The target is a Peptidase C39-like domain-containing protein from Tumebacillus; the sequence shown may be one domain of it.

Target sequence: MGFLKQTTLVSLTTTLLLFPPHPTFAAVPDVAMIPQNPQMPTGCEIASLTMLLHWAGHPVSKTEVAGWVHREPAPYQRNGVWYGGDPHRGFIGSPDSPNGYGVFHEPIYQVLQKKEPARAFDLTGNSFTSVLQSVDQGSPVITWVTIGLAEPRSSMTWRTGSGKTIDWKTPEHATVLTGYSATTVSVQDPLTGRLEHYPRSLFQKRWEQMGQQAVGLRQE

Starting binder, which is the first working design: MDYDDLIYEDLTDEQYEQTFRQLDQMMEHYRNQMSPEDAEEFAARFERIYRFYREQYDRFRRRR

Predicted complex (target, then binder):
């Protein structure tokens, strides 16, 4: 077995024996784990995108996928002022470096749209209920959260070339949401390399704190 | 064949050593963005990742 399966048998001491265990309300089958390491140490979004593309029938490598995602400059200082790229335009730094930052939903959605124009969707800014409804319909969803659901912290601020201010929050992360229950969500977490079961309410809180970013592919 | 086995089975000893070095560098990268207290808490979460890769390394070395 790869990483965690969603179905368990539960003892009488922990759950009601008279009811079948039903730990999952919905699960998207066959989202194969593609971990970000070793090739993409800071490329959680790259690995998550690669998992969706594999699920949709595109046997592409993480390195190929990284080449399709636009790049943006890592933060640098000039005359005491911090400058850097815009994560809405491309990956800040390099995903194949341990010192990369990340990328937000628009460049990831652009790749999905190019490869699967009839199936790609961007739910960013919608409710978490809408994201779960996509999972109900058999659609895996890339969601932006934090590593281990840690509380996001502002780490640094920089200006873009267009004059926009970026407040970078650490530790930024992306996972592929594949299922949920009353109390948990199931995600293929490319950093841990496992199917993880996280507390549902905390996951939703982190997702909201990280901008309600969600992109995916419809089941055919 | 299990897709998890294929991914980790294909890594050489050098690629595993590279992964462990990269995990150290990643932890330092995040530590430099955090207070010492937040970094210590985060390091405990990061230990699960080290453990996973160590387990895969030990498992697939035995097959070779």
């Amino acid at each position: 077995m790869g990483f965690l399966k969603q179905t368990t048998l539960v003892s009488l001491t922990t759950t009601l024996l008279l009811f079948p265990p039903h730990p999952t309300f919905a699960a998207v089958p066959d989202v194969a784990m593609i971990p970000q390491n070793p090739q993409m140490p800071t490329g959680c979004e790259i690995a998550s995108l690669t998992m969706l593309l594999h699920w949709a029938g595109h046997p592409v490598s993480k390195t190929e996928v990284a080449g399709w995602v636009h790049r943006e400059p890592a933060p640098y200082q000039r005359n005491g002022v911090w400058y850097g790229g815009d994560p809405h335009r491309g990956f800040i730094g390099s995903p194949d470096s341990p010192n990369g930052y990340g990328v937000f939903h628009e460049p990831i959605y652009q790749v999905l749209q190019k490869k699967e124009p009839a199936r790609a969707f961007d739910l960013t800014g919608n409710s978490f209920t809408s994201v779960l409804q996509s999972v109900d319909q058999g659609s895996p969803v890339i969601t932006w959260v934090t590593i281990g659901l840690a509380e996001p912290r502002s780490s640094m601020t920089w200006r873009t070339g267009s004059g926009k201010t970026i407040d970078w929050k650490t530790p930024e992360h992306a996972t592929v949401l594949t299922g949920y229950s009353a109390t948990t969500v199931s995600v293929q977490d490319p950093l841990t390399g496992r199917l993880e079961h996280y507390p549902r309410s905390l996951f939703q809180k982190r997702w909201e704190q990280m901008g309600q970013q969600a992109v995916g592919l419809r089941q055919e | 064949m299990d897709y998890d086995d294929l991914i980790y089975e294909d890594l050489t000893d050098e690629q595993y050593e590279q992964t462990f070095r990269q995990l150290d560098q990643m932890m330092e990268h995040y530590r430099n963005q955090m207070s010492p207290e937040d970094a210590e808490e985060f390091a405990a979460r990061f230990e699960r990742i080290y453990r996973f890769y160590r387990e895969q390394y030990d498992r697939f070395r035995r097959r070779r």

Every structure described here, and every gain, loss or null result, is a computed estimate and not a measurement.

### Variant 1: Gln15Ile

For Gln15Ile, the predicted affinity moves down, and by a large margin. The working design stays as it is. Binder residue 15 lies on helix 2, where the glutamine only grazes target Pro38. The isoleucine instead packs against target Gly148, Thr192 and Tyr198, but it does so in a different pose, with the whole binder placed differently on the target. A plausible reading is that a greasy side chain here favors another way of docking, and that its new contacts do not make up for what the original placement offers.

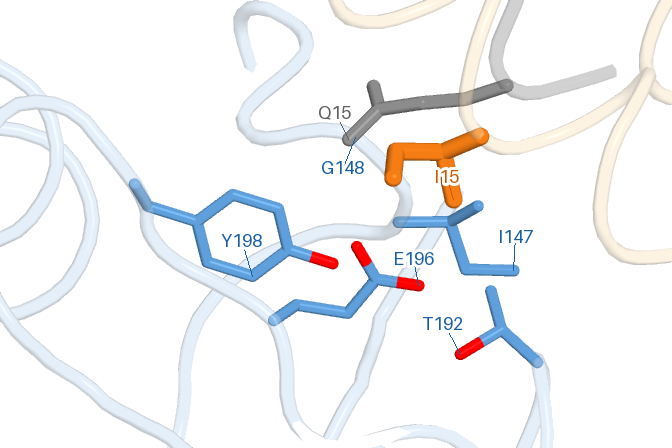
Close-up of Gln15Ile, with the old side chain in gray, the new one in orange and target residues Gly148, Thr192 and Tyr198 among those in blue; the old binder is laid onto the new pose. These views use one predicted model apiece and draw its polar contacts as dashes; some don't hold up in repeat predictions, and the text doesn't count them.

### Variant 2: Asp38Glu

Upon Asp38Glu substitution, the complex with the target is predicted to form less readily. The working design is kept. Asp38 sits on helix 3 and makes a salt bridge with target Arg153. Glutamate carries the same charge, keeps that salt bridge and also packs against the arginine, so the listed contacts do not account for the loss. The one clear difference is length: the longer side chain may suit this spot less well even though its charge is right.

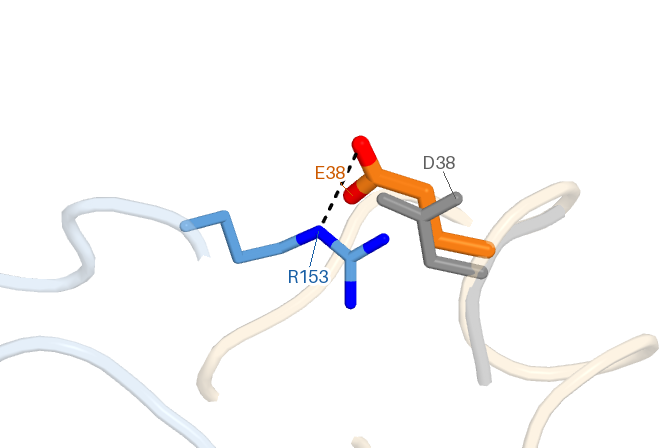
Close-up of Asp38Glu beside target Arg153.

### Variant 3: Met34Gln

The sequence containing Met34Gln is predicted to bind the target far more loosely, and the substitution is not carried forward. Met34 is in the loop between helices 2 and 3, where it packs on target Thr170 and Pro171. With glutamine the model settles on no reliable placement, so there are no new contacts to compare. The likely problem is polarity: glutamine is similar in length to methionine, but its amide is a poorer match for a greasy surface such as Pro171.

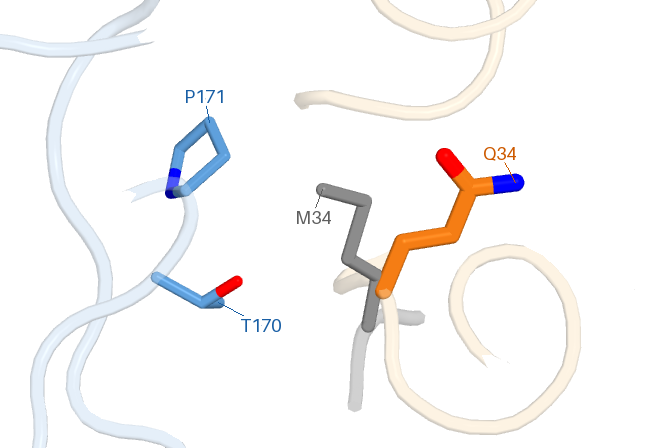
Close-up of Met34Gln near target Thr170 and Pro171, with the variant laid onto the earlier design's pose.

### Variant 4: Tyr3Leu

For Tyr3Leu, the predicted affinity moves down, and the working design is unchanged. Tyr3 belongs to the loop at the start of the binder. Neither the tyrosine nor the leucine holds a lasting contact with the target, and no other contact is seen to change. The interface therefore offers no explanation for this loss.

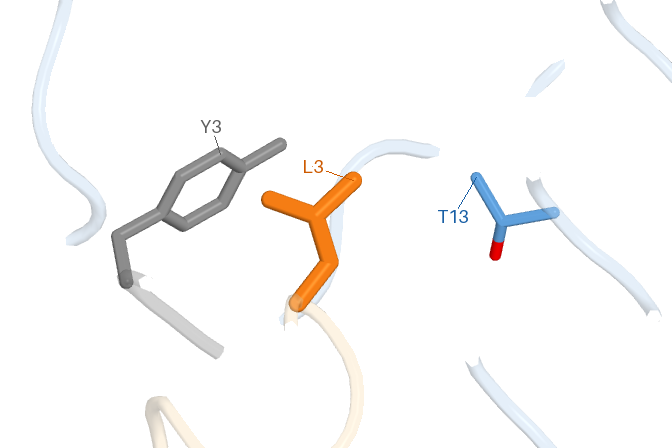
Close-up of Tyr3Leu with target Thr13, the old binder laid onto the new pose.

### Variant 5: Tyr8Leu

Upon Tyr8Leu substitution, the complex with the target is predicted to form about as readily as before. The tyrosine stays in the working design. It sits on helix 1 and packs against target Pro35, whereas the leucine makes only a glancing contact there. The flat result suggests that the aromatic ring contributes little at this point, and that another greasy side chain can stand in for it.

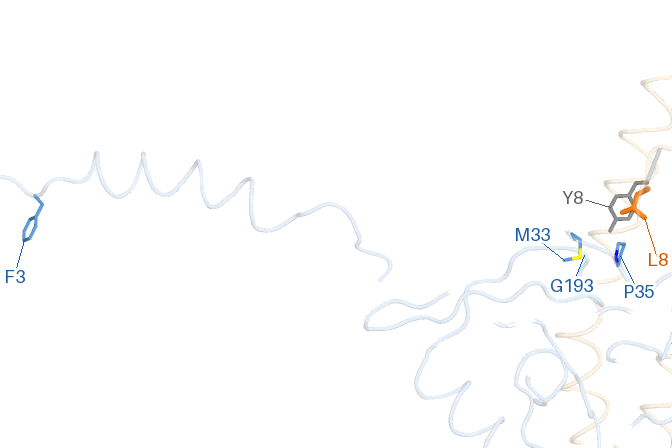
Close-up of Tyr8Leu, with target Met33, Pro35 and Gly193 among the residues drawn.

### Variant 6: Gln33Ser

The sequence containing Gln33Ser is predicted to bind the target far more loosely, and the working design keeps its glutamine. On helix 2, Gln33 hydrogen-bonds to target Ser155 and packs against Ser155 and Thr170. No dependable pose emerges with serine, so its contacts cannot be read. Serine is polar too, but much shorter, and probably cannot span the same distance to the target.

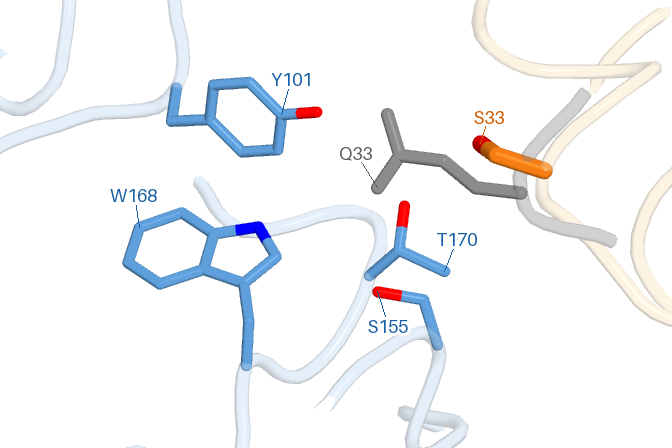
Close-up of Gln33Ser with target Ser155 and Thr170 among the residues drawn, the variant laid onto the earlier design's pose.

### Variant 7: Asp2Leu

For Asp2Leu, the predicted affinity stays about level, and the substitution is not adopted. Residue 2 is in the binder's opening loop and has no steady contact with the target, either as aspartate or as leucine. Nearby, binder Asp5 begins to pack on target Ser61 and its side chain hydrogen-bonds to the backbone of target Lys62. These extra contacts bring no predicted benefit, perhaps because they lie at the edge of the complex, where water competes for polar groups.

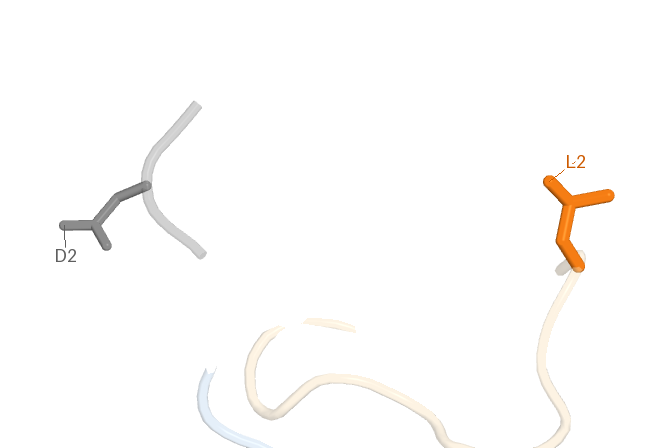
Close-up of Asp2Leu, with no target residue near enough to be drawn and the old binder laid onto the new pose.

### Variant 8: Gln22Asn

Upon Gln22Asn substitution, the complex with the target is predicted to form far more readily. Asn22 enters the working design. Residue 22 is on helix 2. The glutamine's side chain hydrogen-bonds to the backbone of target Pro38 and packs on target Pro41. Asparagine retains both contacts and adds a hydrogen bond to the side chain of target Asn37, while binder Gln15 now packs on Pro38. The shorter amide probably fits this polar pocket of the loop better, since it satisfies one more partner without giving up the old ones.

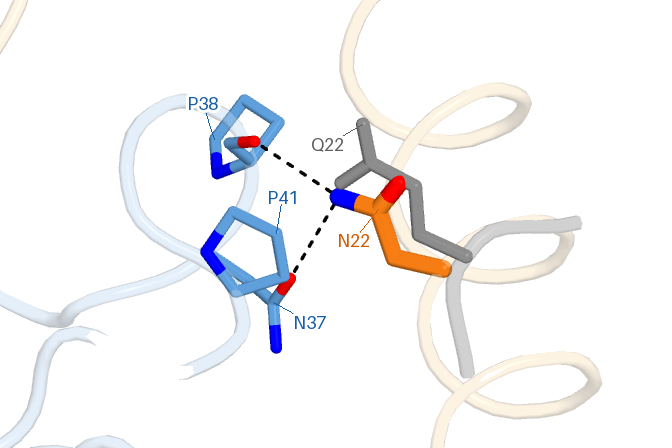
Close-up of Gln22Asn with target Asn37, Pro38 and Pro41.

### Variant 9: His29Lys

The sequence containing His29Lys is predicted to bind the target more loosely, so His29 remains in the working design. This helix 2 histidine hydrogen-bonds to the backbone of target Asn99 and Gly100 and packs on Asn99 and Tyr101. Lysine keeps only the hydrogen bond to Gly100. Elsewhere, binder Asp38 no longer packs on target Arg153. Lysine has no aromatic ring to lay against Asn99 and Tyr101, which may explain much of the drop.

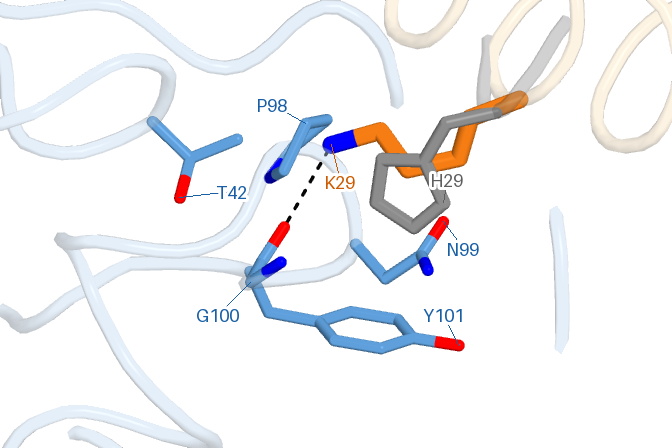
Close-up of His29Lys, with target Asn99, Gly100 and Tyr101 among the residues drawn.

### Variant 10: Tyr53Glu

For Tyr53Glu, the predicted affinity moves down sharply, and the working design is retained. Tyr53 is on helix 3; its side chain hydrogen-bonds to the backbone of target Leu191 and packs on target Thr192. The glutamate version gives no trustworthy pose. Glutamate replaces a large aromatic group with a smaller, negatively charged one, which is likely a poor substitute for the tyrosine's packing.

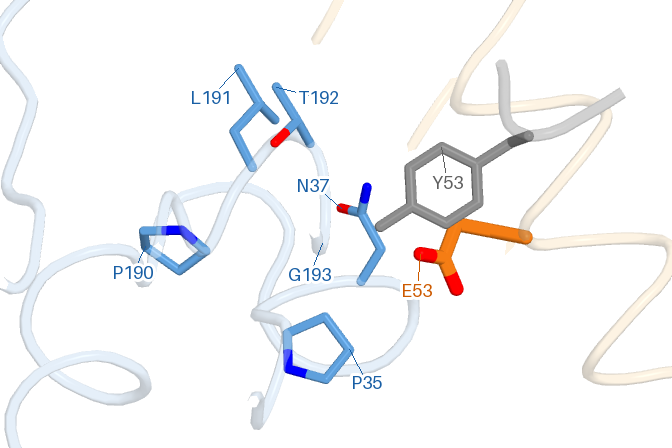
Close-up of Tyr53Glu, with target Leu191 and Thr192 among the residues drawn.

### Variant 11: Gln18Thr

Upon Gln18Thr substitution, the complex with the target is predicted to form about as readily as before, and Gln18 is kept. The residue lies on helix 2, and both side chains pack on target Pro38. With that contact preserved, a neutral result is unsurprising: the proline seems to need something to rest against it, not a particular polar group.

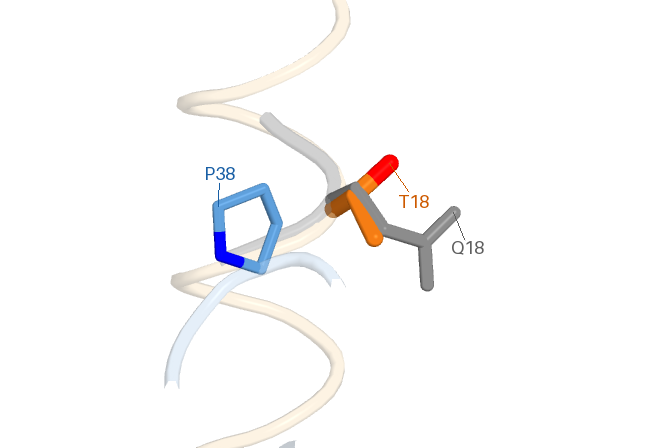
Close-up of Gln18Thr against target Pro38.

### Variant 12: Leu23Val

The sequence containing Leu23Val is predicted to bind the target far more loosely, and the working design stands. Leu23, on helix 2, comes only lightly against target Asn37 and Leu191. Valine keeps the faint touch on Asn37, loses the one on Leu191, and the binder shifts on the target. So small a change in direct contact does not explain so large a loss. The shift in pose may be part of it, but its cause is not visible in the contacts.

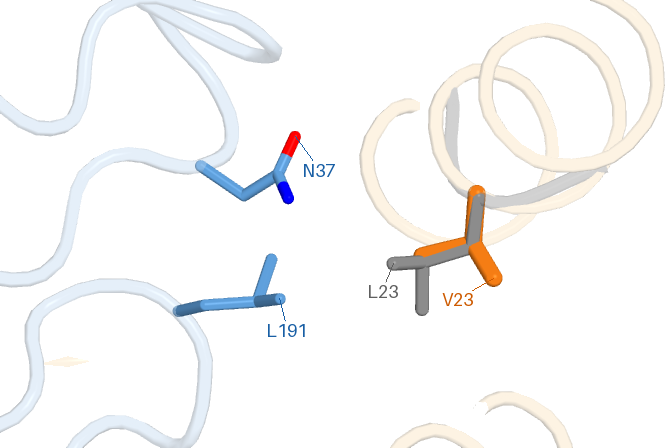
Close-up of Leu23Val with target Asn37 and Leu191.

### Variant 13: Leu6Arg

For Leu6Arg, the predicted affinity moves up, and Arg6 joins Asn22 in the working design. Residue 6 is on helix 1, and neither leucine nor arginine holds a steady contact with the target. The changes appear next door: the backbone of binder Asp2 now hydrogen-bonds to the backbone of target Leu195, and binder Tyr3 packs on target Arg194. A charged side chain may simply be better suited than leucine to a position that the target leaves uncovered, though the contacts do not settle this.

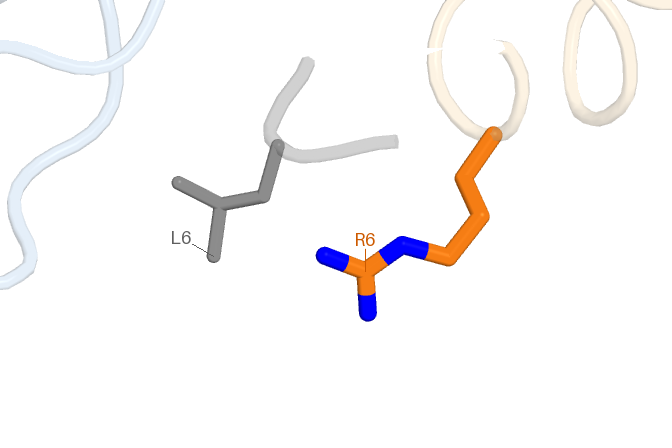
Close-up of Leu6Arg, with no target residue near enough to be drawn and the old binder laid onto the new pose.

### Variant 14: Arg48Tyr

Upon Arg48Tyr substitution, the complex with the target is predicted to form about as readily as before, and Arg48 stays. On helix 3, this arginine forms a salt bridge with target Glu196 but also lies close to the like charge of target Arg194. Tyrosine gives up the salt bridge, packs on Thr192 and Glu196, and hydrogen-bonds to Arg194 and Glu196. The two sets of contacts appear to balance: tyrosine loses an attraction between charges but also removes a repulsion.

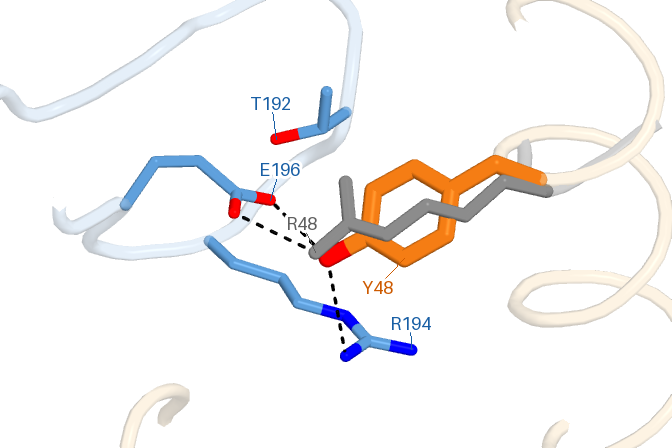
Close-up of Arg48Tyr with target Thr192, Arg194 and Glu196.

### Variant 15: Asp2Pro

The sequence containing Asp2Pro is predicted to bind the target with about the same tightness, and Asp2 is retained. In the working design, the backbone of this loop residue hydrogen-bonds to the backbone of target Leu195. Proline has no steady contact with the target. Losing the hydrogen bond costs nothing noticeable in the prediction, so it is probably a minor contributor, and unlikely to account for the benefit seen with Leu6Arg.

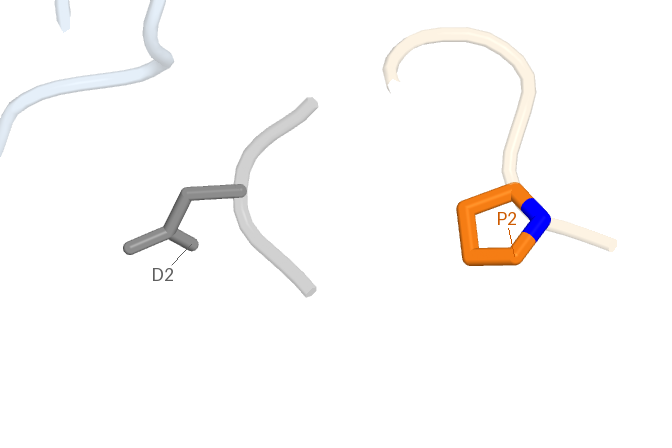
Close-up of Asp2Pro, with no target residue near enough to be drawn and the old binder laid onto the new pose.

### Variant 16: Gln33Met

For Gln33Met, the predicted affinity moves down, and the working design is unchanged. Here Gln33 hydrogen-bonds to target Ser155 and Thr170 while packing on both. Methionine is of similar length and keeps the packing, but it cannot make the hydrogen bonds. That loss is the likeliest reason for the weaker prediction. Beside the serine result at this position, it suggests that reach and polarity are both needed.

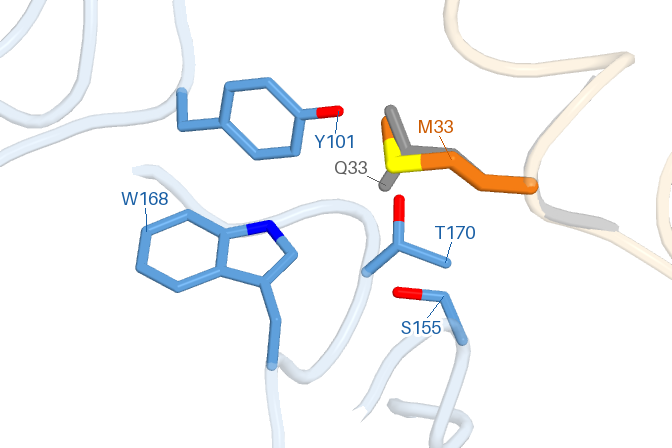
Close-up of Gln33Met, with target Ser155 and Thr170 among the residues drawn.

### Variant 17: Tyr8Pro

Upon Tyr8Pro substitution, the complex with the target is predicted to form less readily, and Tyr8 is kept. In the working design, this tyrosine packs on target Pro35 and Gly193, and its side chain hydrogen-bonds to the backbone of Gly193. Proline still packs on Pro35 but loses the rest. Contacts made by binder Asp2, Tyr3 and Arg45 with target Leu195, Arg194 and Gly148 also vanish. Since leucine is tolerated here, the trouble probably comes from proline itself, which fits poorly within a helix.

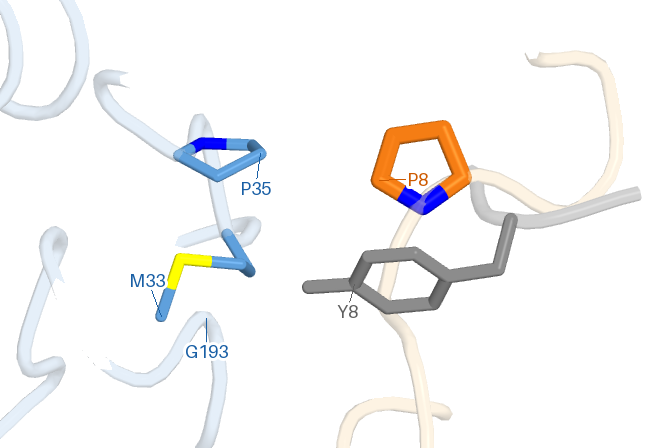
Close-up of Tyr8Pro with target Met33, Pro35 and Gly193.

### Variant 18: Arg45Ala

The sequence containing Arg45Ala is predicted to bind the target with about the same tightness, and the substitution is not adopted. Arg45, on helix 3, has a side chain that hydrogen-bonds to the backbone of target Gly148 and packs on Gly148 and Ala150. Alanine makes no steady contact. The arginine's contacts therefore seem to add little overall, perhaps because a long, charged side chain gives up favorable contact with water in order to make them.

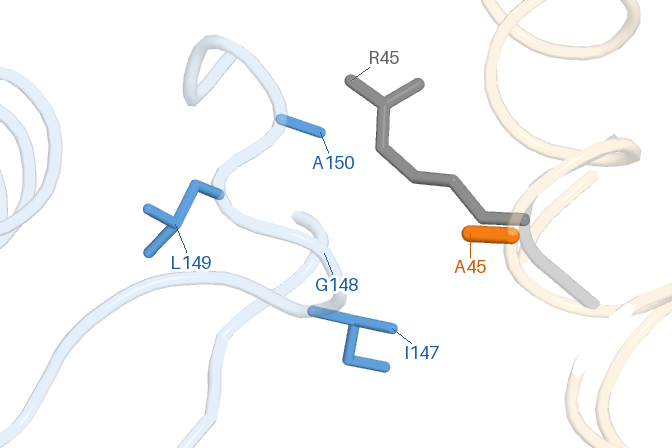
Close-up of Arg45Ala, with target Gly148 and Ala150 among the residues drawn.

### The best design and what this target wants

The best design overall carries two substitutions, Gln22Asn and Leu6Arg, and is predicted to bind far better than the starting binder.

Final sequence: MDYDDRIYEDLTDEQYEQTFRNLDQMMEHYRNQMSPEDAEEFAARFERIYRFYREQYDRFRRRR

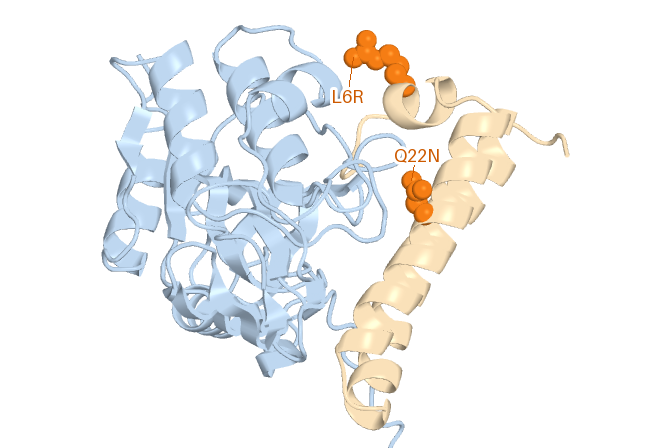
The whole final complex, with the target in pale blue, the binder in pale orange and the side chains that differ from the starting binder as orange spheres.

The predictions favor a binder whose helix 2 meets the target's loops with well-sized polar groups. Position 22 wants a short amide, which can reach target Asn37 and the backbone of Pro38 together. Position 33 wants a side chain both long and polar: serine and methionine each lack one of these qualities, and both are predicted to do worse. Position 29 favors histidine over lysine beside Asn99, Gly100 and Tyr101.

Around these, the predictions favor methionine at position 34 against Thr170 and Pro171, tyrosine at 53 near Leu191 and Thr192, and aspartate, not the longer glutamate, opposite Arg153 at 38. Each of these three rests on a single replacement. Binder Met26, Tyr30, Phe42 and Ile49 also pack on the target in the final model, but no substitution tests them.

Other positions are more forgiving. Residues 2, 18, 45 and 48 accept the changes tried with little predicted effect, so a visible contact is not proof of an important one. Position 8 accepts leucine but not proline. Arginine is favored over leucine at position 6, for reasons that remain open.

The changes to avoid are isoleucine at 15, which goes with a different pose, a polar group in place of Met34, a negative charge in place of Tyr53, and proline within helix 1. Leu23 and Tyr3 are also best left alone, even though their contacts do not show why.